How can a binder cover greasy side chains on a helical surface while satisfying the charged and polar groups among them? That is the problem posed by this site on a spore coat protein from Bacillota.

Target sequence: MSLNLSQKERMLLNDQKSHEQICIQKYNNYASQAQDPELKRLFSTYAGQEQQHLNTINQILAGQVPNTNQQQSQQGQQASAMSQAQTAGQVGMKNQNDAALCEDMLMTEKYVSGVYNISIFEFADANVRQALNHIQKEEQQHGEGIFNYMKSHGMYNVQQ

Starting 94-residue minibinder: SSFIEELEGLSPAEIKRRLARRILDLGRYIFGPDDDGYGDNSFRRKRNWDDVEYYINMAVRLYFVHFVPGIDEDELRELREEIRREMREYLDEQ

Predicted complex (target, then binder):
Amino acid sequence: MSLNLSQKERMLLNDQKSHEQICIQKYNNYASQAQDPELKRLFSTYAGQEQQHLNTINQILAGQVPNTNQQQSQQGQQASAMSQAQTAGQVGMKNQNDAALCEDMLMTEKYVSGVYNISIFEFADANVRQALNHIQKEEQQHGEGIFNYMKSHGMYNVQQ
Amino acid sequence: SSFIEELEGLSPAEIKRRLARRILDLGRYIFGPDDDGYGDNSFRRKRNWDDVEYYINMAVRLYFVHFVPGIDEDELRELREEIRREMREYLDEQ
């Protein structure tokens, strides 16, 4: 059944799509830059989850109800993410300070999660809101995971 | 095509204009008058300037740091102030 999205709803979803694409680019780039193998795995795991978020948003934009197990073709999405990751790796942060990478990703997760929170009630369809709430919860879990990594590795002053 | 794909091949100056326009357009939809049929107070949280400031700070850093190589904190500050000024003008006129 096709969703009937208003212009405002479509605008907001396109913005959230851009946020997810940026997160994929950052996590992939920083996974390659991180020196600690644990951090590389953490960033790579989160990049994969951000790809799933992007897939969900694209399904909504295509008018699909987002509550089924839709393991859509990830090849096109992965190709786009890898191309964007290459570009980000050329122009993004170049330091090898794992703490700086964590600081940037924690701030990124806070901002992306905040935008979902601000915009959630603009969506009329309850299944769309449920999908976006799920994505926002996972962004909060990403932030928690990064914070816990920083805390366990002595990065205590990063949050100030 | 996505907004990100629309930036490909553009000059740095055009990229900055597109980013600023997008941030303002979306902010105007989020914080502007509610005309979507839900009613002002049934679902929507009250808007206040702190939420607008949070949005602008987030959006400027997320988009400009990522797409504008070499941008520094002074330019980011100037962009935030300009976007904030334009958003305040818009909201005050509503």
């Amino acid at each position: 059944m096709s969703l009937n999205l208003s212009q405002k709803e479509r605008m907001l979803l396109n913005d959230q799509k851009s946020h997810e694409q940026i997160c994929i680019q950052k996590y992939n780039n920083y996974a390659s830059q991180a020196q600690d193998p644990e951090l590389k795995r953490l960033f790579s795991t989160y990049a994969g989850q951000e790809q799933q978020h992007l897939n969900t948003i694209n399904q909504i934009l295509a008018g699909q109800v987002p509550n089924t197990n839709q393991q859509q073709s990830q090849q096109g999405q992965q190709a786009s993410a890898m191309s964007q990751a290459q570009t980000a790796g050329q122009v993004g942060m170049k330091n090898q300070n794992d703490a700086a990478l964590c600081e940037d990703m924690l701030m990124t997760e806070k901002y992306v999660s905040g935008v979902y929170n601000i915009s959630i009630f603009e969506f009329a369809d309850a299944n769309v809101r449920q999908a976006l709430n799920h994505i926002q919860k996972e962004e909060q879990q990403h932030g928690e995971g990064i914070f816990n990594y920083m805390k366990s590795h002595g990065m205590y002053n990063v949050q100030q | 095509s996505s907004f990100i794909e629309e930036l490909e091949g553009l000059s740095p100056a055009e990229i900055k204009r597109r980013l600023a326009r997008r941030i303002l357009d979306l902010g105007r939809y989020i914080f502007g008058p509610d005309d979507d049929g839900y009613g002002d107070n049934s679902f929507r949280r009250k808007r206040n300037w702190d939420d607008v400031e949070y949005y602008i700070n987030m959006a400027v850093r997320l988009y400009f740091v990522h797409f504008v190589p070499g941008i520094d904190e002074d330019e980011l500050r100037e962009l935030r102030e300009e976007i904030r000024r334009e958003m305040r003008e818009y909201l005050d006129e509503q």

Every structure and outcome here is computed, and none has been measured in the laboratory. Mutations always belong to the binder, and the residues they contact to the target. Each candidate is made from, and compared with, the best design so far.

## Candidate 1

Problem: Binder His66 and Phe67 both rest on target Ile22, and His66 hydrogen-bonds to Gln25. What do His66→Met and Phe67→Ala do?

Solution: Predicted affinity falls, and no reliable pose emerges. Losing a hydrogen bond or an aromatic ring could be responsible.

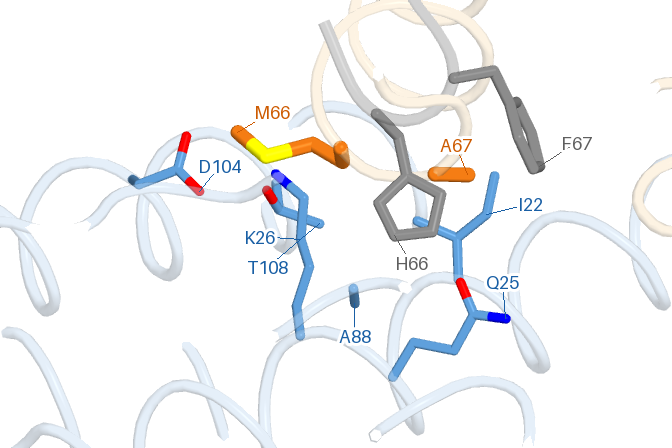
His66→Met and Phe67→Ala near Ile22 and Gln25, with old side chains gray, new ones orange and target residues blue. Here and below, any dashes link polar atoms that lie close in one sampled model; the text counts only contacts that most of the models share.

## Candidate 2

Problem: Binder Ile4 touches target Ser18 and Gln21. What if Ile4→Val accompanies His66→Asp, beside Ile22 and Gln25?

Solution: Predicted affinity falls sharply. The binder's placement is uncertain, but both shorter side chains may give up packing.

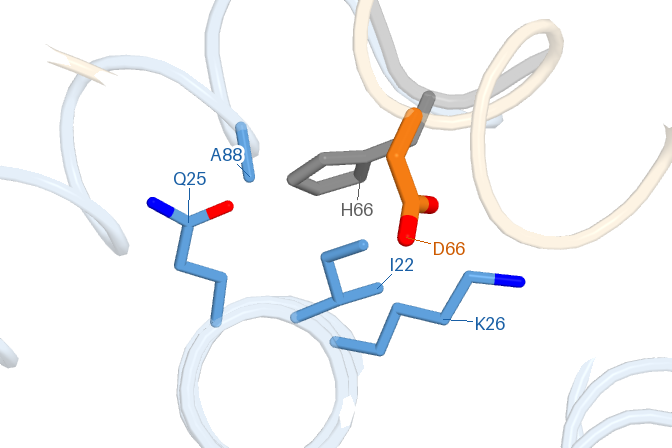
His66→Asp near target Ile22, Gln25 and Lys26.

## Candidate 3

Problem: Binder Arg44 pairs with target Glu122, Tyr63 hydrogen-bonds to Asp15 and His19, and Phe67 meets Ile22. How do Arg44→Tyr, Tyr63→Asp and Phe67→Leu fare?

Solution: They lower predicted affinity, leaving no dependable structure. An aspartate facing target Asp15 may be repelled, though no mutation is isolated.

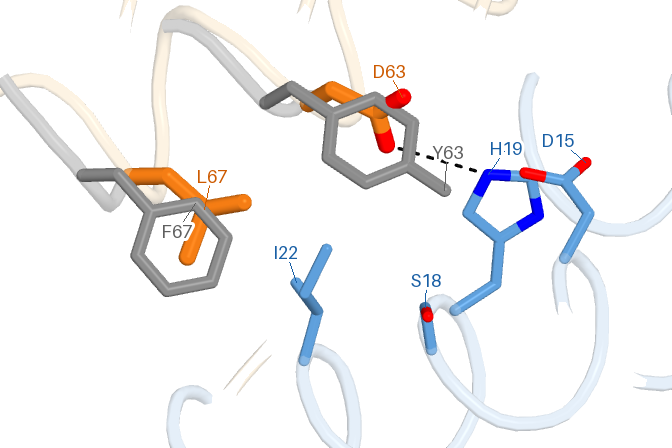
Tyr63→Asp and Phe67→Leu near target Asp15, His19 and Ile22.

## Candidate 4

Problem: Binder Leu26, in helix 2, lies against target Asp15; Ala59, in helix 3, has no steady partner. What follows from Leu26→Ile and Ala59→Leu?

Solution: Predicted affinity rises, and both mutations are carried forward. Ile26 adds target Met11, Leu59 reaches His19 and Val115, and binder Asp34 gains a salt bridge to Lys8. Burying more nonpolar surface probably helps, through either mutation or both.

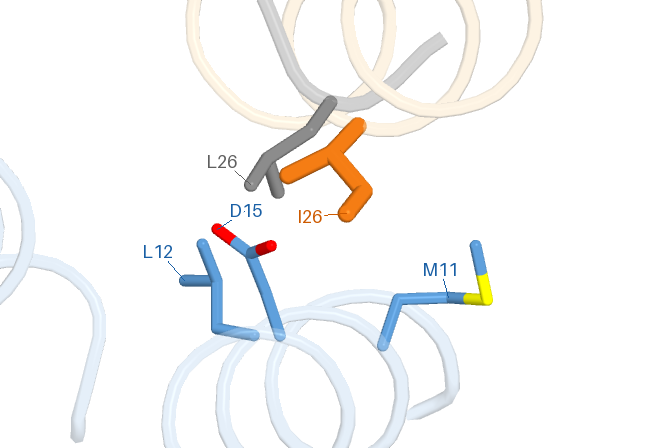
Leu26→Ile near target Met11, Leu12 and Asp15.

## Candidate 5

Problem: Binder Phe3 grazes target Ser18, while loop residue Arg47 contacts Ile118 and pairs with Glu122. What about Phe3→Asn with Arg47→Tyr?

Solution: Predicted affinity falls. Asn3 has no lasting contact; Tyr47 keeps Ile118 and hydrogen-bonds to Glu122. The cost could lie in the lost phenyl ring or the lost salt bridge.

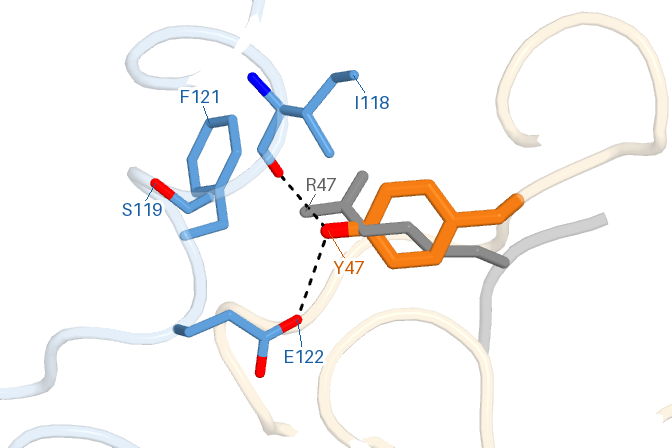
Arg47→Tyr near target Ile118 and Glu122.

## Candidate 6

Problem: Binder Arg47 pairs with target Glu122, Tyr54 covers Gly114 and Ile118, and His66 meets Ile22, Gln25 and Lys26. What happens with Arg47→Ala, Tyr54→Phe and His66→Asp?

Solution: A large fall in predicted affinity follows, without a trustworthy pose. Disturbing polar contacts in two separate patches may explain it.

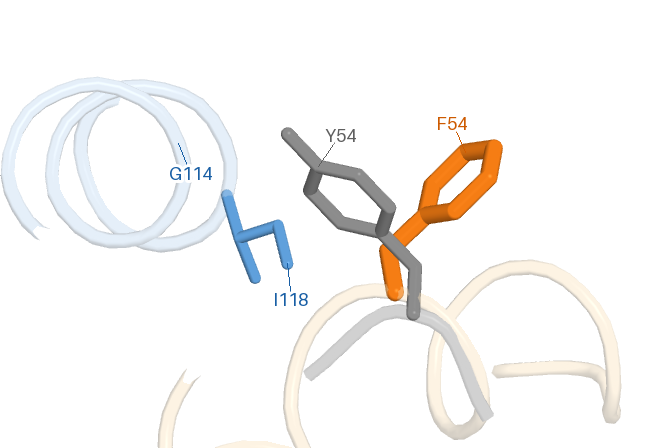
Tyr54→Phe near target Gly114 and Ile118.

## Candidate 7

Problem: Binder Arg44 forms salt bridges with target Glu9 and Glu122; Leu62 sits among His19, Ile22 and Val112. Where do Arg44→Asn and Leu62→Phe lead?

Solution: Predicted affinity falls steeply. Asn44 only brushes Glu122, while Phe62 adds Thr108 and Tyr111, and binder Leu59 loses His19. Missing salt bridges or crowding by the ring may outweigh the added packing.

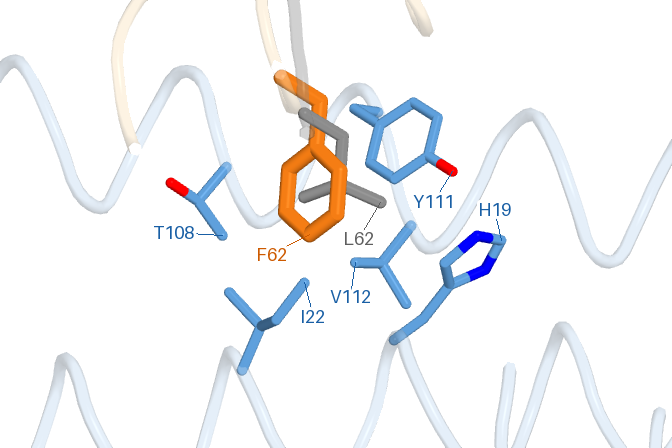
Leu62→Phe among target His19, Ile22, Thr108, Tyr111 and Val112.

## Candidate 8

Problem: In the binder's long loop, Phe43 leans on target Phe121 and Arg129, and Arg47 engages Ile118 and Glu122. How do Phe43→Met and Arg47→Leu compare?

Solution: Predicted affinity falls. Neither replacement holds a steady contact, suggesting that hydrophobicity alone cannot replace a ring or a polar tip here.

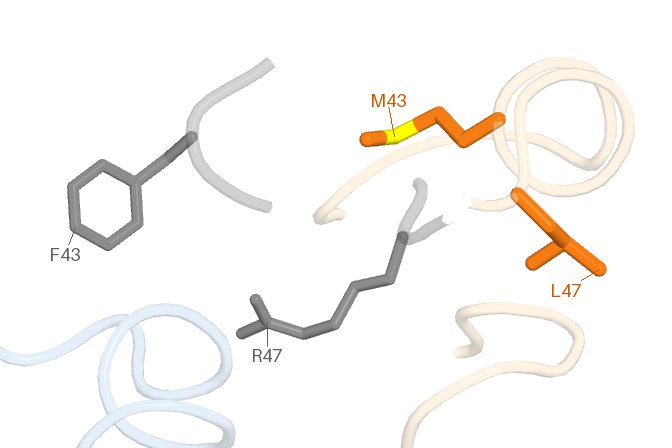
Phe43→Met and Arg47→Leu, with the old binder laid onto the new pose.

## Candidate 9

Problem: Binder Arg22 hydrogen-bonds to target Ser18 and the Asn14 backbone, Tyr63 to Asp15 and His19, and Phe67 touches Ile22. What comes of Arg22→Lys, Tyr63→Phe and Phe67→Tyr?

Solution: Predicted affinity falls a long way, and the pose is unresolved. These substitutions look conservative, but each changes hydrogen-bonding groups, whose exact placement may matter.

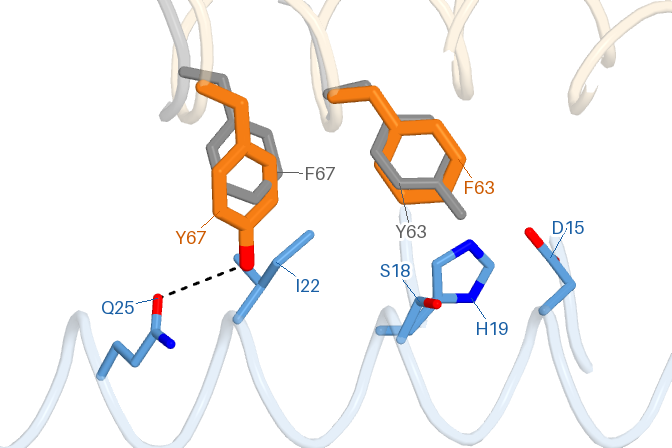
Tyr63→Phe and Phe67→Tyr near target Asp15, His19 and Ile22.

## Candidate 10

Problem: Late in helix 3, binder Val65 skims target Asp104, and His66 contacts Ile22, Gln25 and Lys26. What do Val65→Arg and His66→Ser bring?

Solution: Predicted affinity rises, so both stay. Ser66 hydrogen-bonds to Lys26 and, backbone to backbone, to Gly92; Arg65 just grazes Tyr111. Small, polar serine may let the target's loop approach, although its contribution is not isolated.

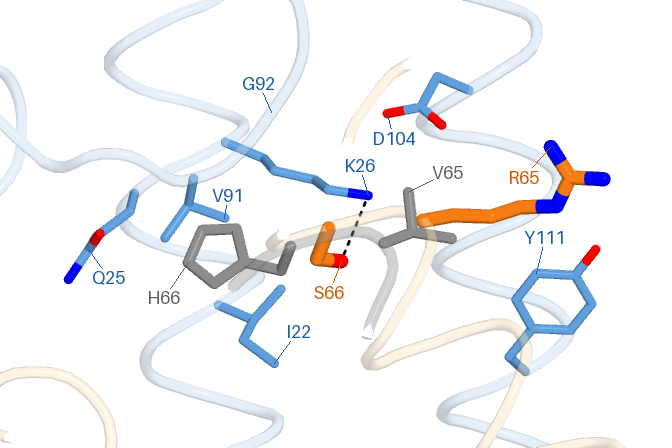
Val65→Arg and His66→Ser near target Lys26, Gly92 and Tyr111.

## Candidate 11

Problem: Binder Leu59 touches target His19 and Val115, and Ser66 bonds to Lys26 and Gly92. What is the effect of Leu59→Met and Ser66→Asp?

Solution: The fall in predicted affinity is large. Met59 keeps both partners. Asp66 forms a salt bridge with Lys26 but loses the Gly92 bond and sits near target Asp104, so repulsion and lost backbone pairing plausibly dominate.

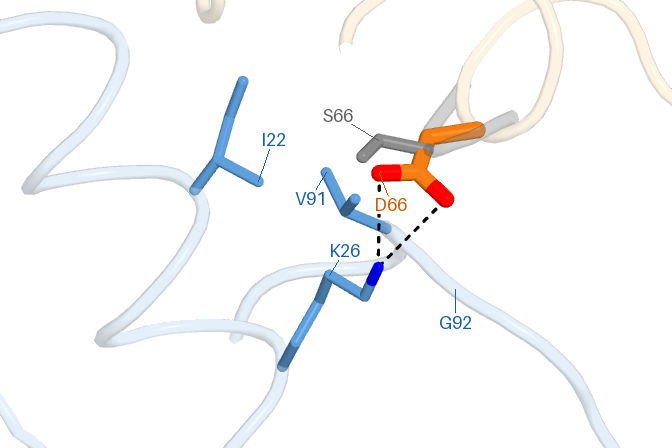
Ser66→Asp near target Lys26, Val91 and Gly92.

## Candidate 12

Problem: Binder Gly9 has no regular partner, and Arg61 lies on target Tyr111. What changes with Gly9→Gln and Arg61→Met?

Solution: Predicted affinity holds about level, and neither is kept. Gln9 remains unengaged and Met61 still meets Tyr111, suggesting that this contact needs no charge.

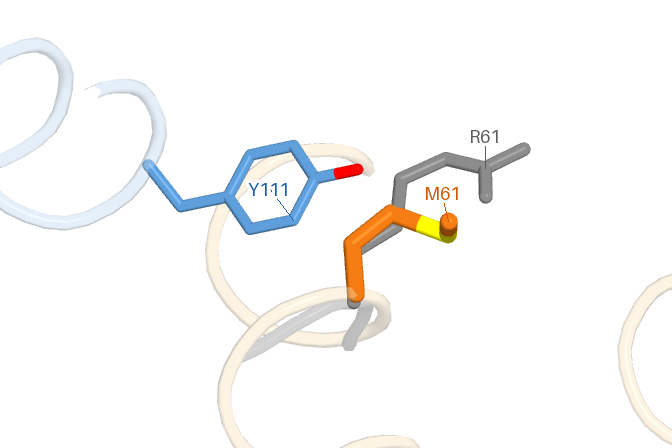
Arg61→Met beside target Tyr111.

## Candidate 13

Problem: Binder Tyr38 touches target Ala124, and Leu59 meets His19 and Val115. How does Tyr38→His fare with Leu59→Met?

Solution: Predicted affinity is essentially unchanged, and neither is adopted. His38 loses Ala124, while Met59 packs as leucine does. Methionine thus seems tolerated, pointing to Asp66 as the liability in candidate 11.

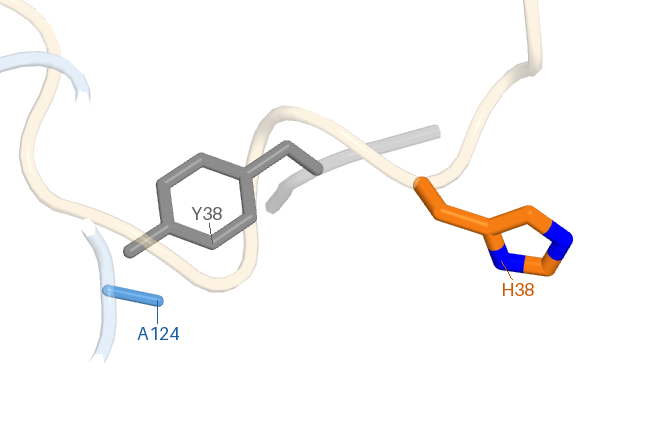
Tyr38→His near target Ala124.

## Candidate 14

Problem: Binder Ser2 brushes target Gln21, and Ile15, in helix 2, makes no steady target contact. What about Ser2→Gly and Ile15→Val?

Solution: Predicted affinity falls. Neither new residue engages the target, yet binder Ile26, Ser66 and Phe67 lose contacts with Met11, Gly92 and Val91, respectively. Contacts at the mutated positions do not explain this.

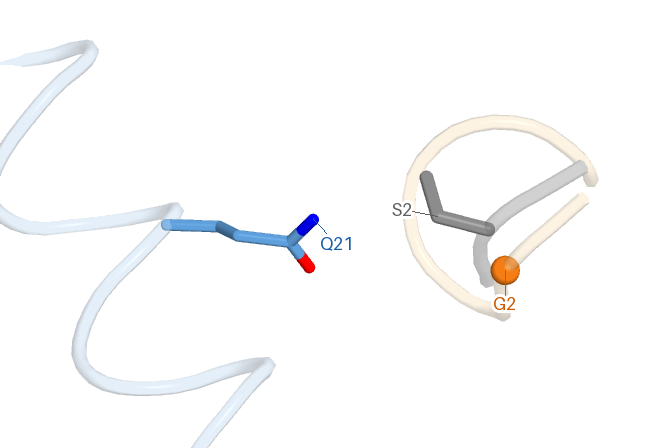
Ser2→Gly near target Gln21.

## Candidate 15

Problem: Binder Asp34 pairs with target Lys8, Leu62 nestles among His19, Ile22, Tyr111 and Val112, and Phe67 covers Ile22 and Val91. What results from Asp34→Glu, Leu62→Thr and Phe67→Leu?

Solution: Together they lower predicted affinity greatly. Glu34 loses the salt bridge, Thr62 retains only His19, and Leu67 only Ile22. Thinner hydrophobic cover and the broken charge pair may both contribute.

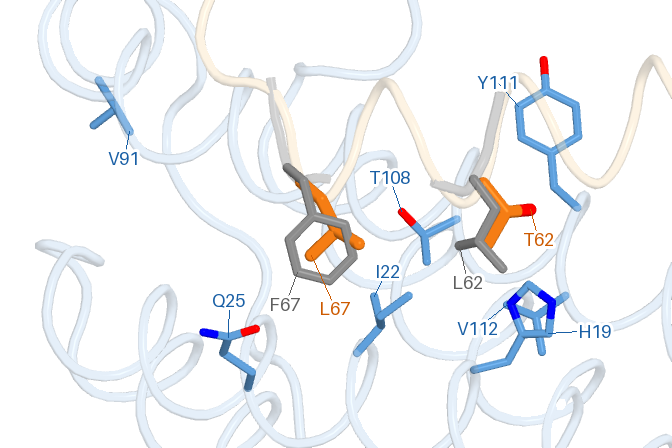
Leu62→Thr and Phe67→Leu near target His19, Ile22, Val91 and Val112.

## Candidate 16

Problem: Binder Glu8 lacks a steady partner, Tyr29 contacts target Gln7 and Met11, and Arg47 now sits near target Lys8. What do Glu8→Ala, Tyr29→Arg and Arg47→Tyr do?

Solution: Predicted affinity rises, and all three are kept. Ala8 stays unengaged, Arg29 retains Met11 and pairs with Asp15, and Tyr47 lies against Ile118 and hydrogen-bonds to Glu122. A new salt bridge and less repulsion from Lys8 are plausible reasons. Tyr47 also appears in candidate 5, so its surroundings or companion mutations probably matter.

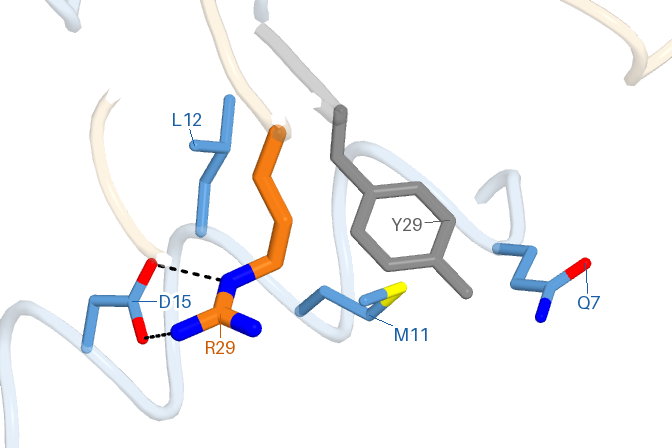
Tyr29→Arg near target Gln7, Met11 and Asp15.

## What this target wants

Candidate 16 is the best design overall, with predicted affinity far above the start. It carries Glu8→Ala, Leu26→Ile, Tyr29→Arg, Arg47→Tyr, Ala59→Leu, Val65→Arg and His66→Ser.

Final sequence: SSFIEELAGLSPAEIKRRLARRILDIGRRIFGPDDDGYGDNSFRRKYNWDDVEYYINMLVRLYFRSFVPGIDEDELRELREEIRREMREYLDEQ

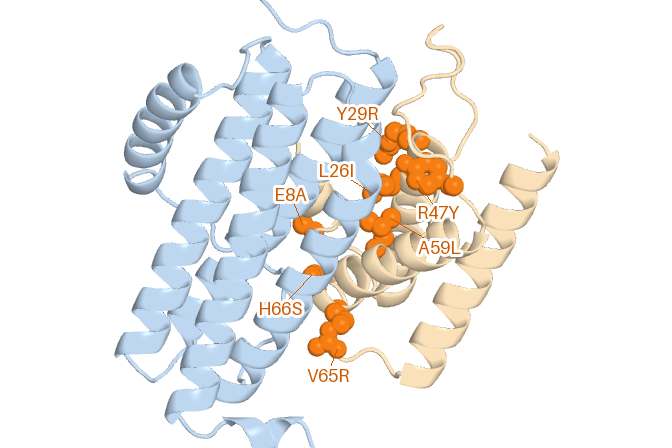
The final complex, with the target pale blue, the binder pale orange and side chains that differ from the start as orange spheres.

The predictions favor a largely hydrophobic face on binder helix 3, with Leu59, Leu62, Tyr63 and Phe67 covering target His19, Ile22, Val91, Val112 and Val115. Tyr63 also hydrogen-bonds to His19, and small, polar Ser66 suits target Lys26 and Gly92.

Around this core, they favor complementary charges: binder Arg22 and Arg29 for target Asp15, Asp34 for Lys8, and Arg44 for Glu122. Aromatic loop residues Phe43 and Tyr47 cover target Phe121 and Ile118.

Since the mutations come in groups, individual preferences remain inferences. The predictions argue against aspartate at binder position 66, and against combinations that shrink 62 or 67, remove the hydroxyl at 63, or take away the positive charge at 44.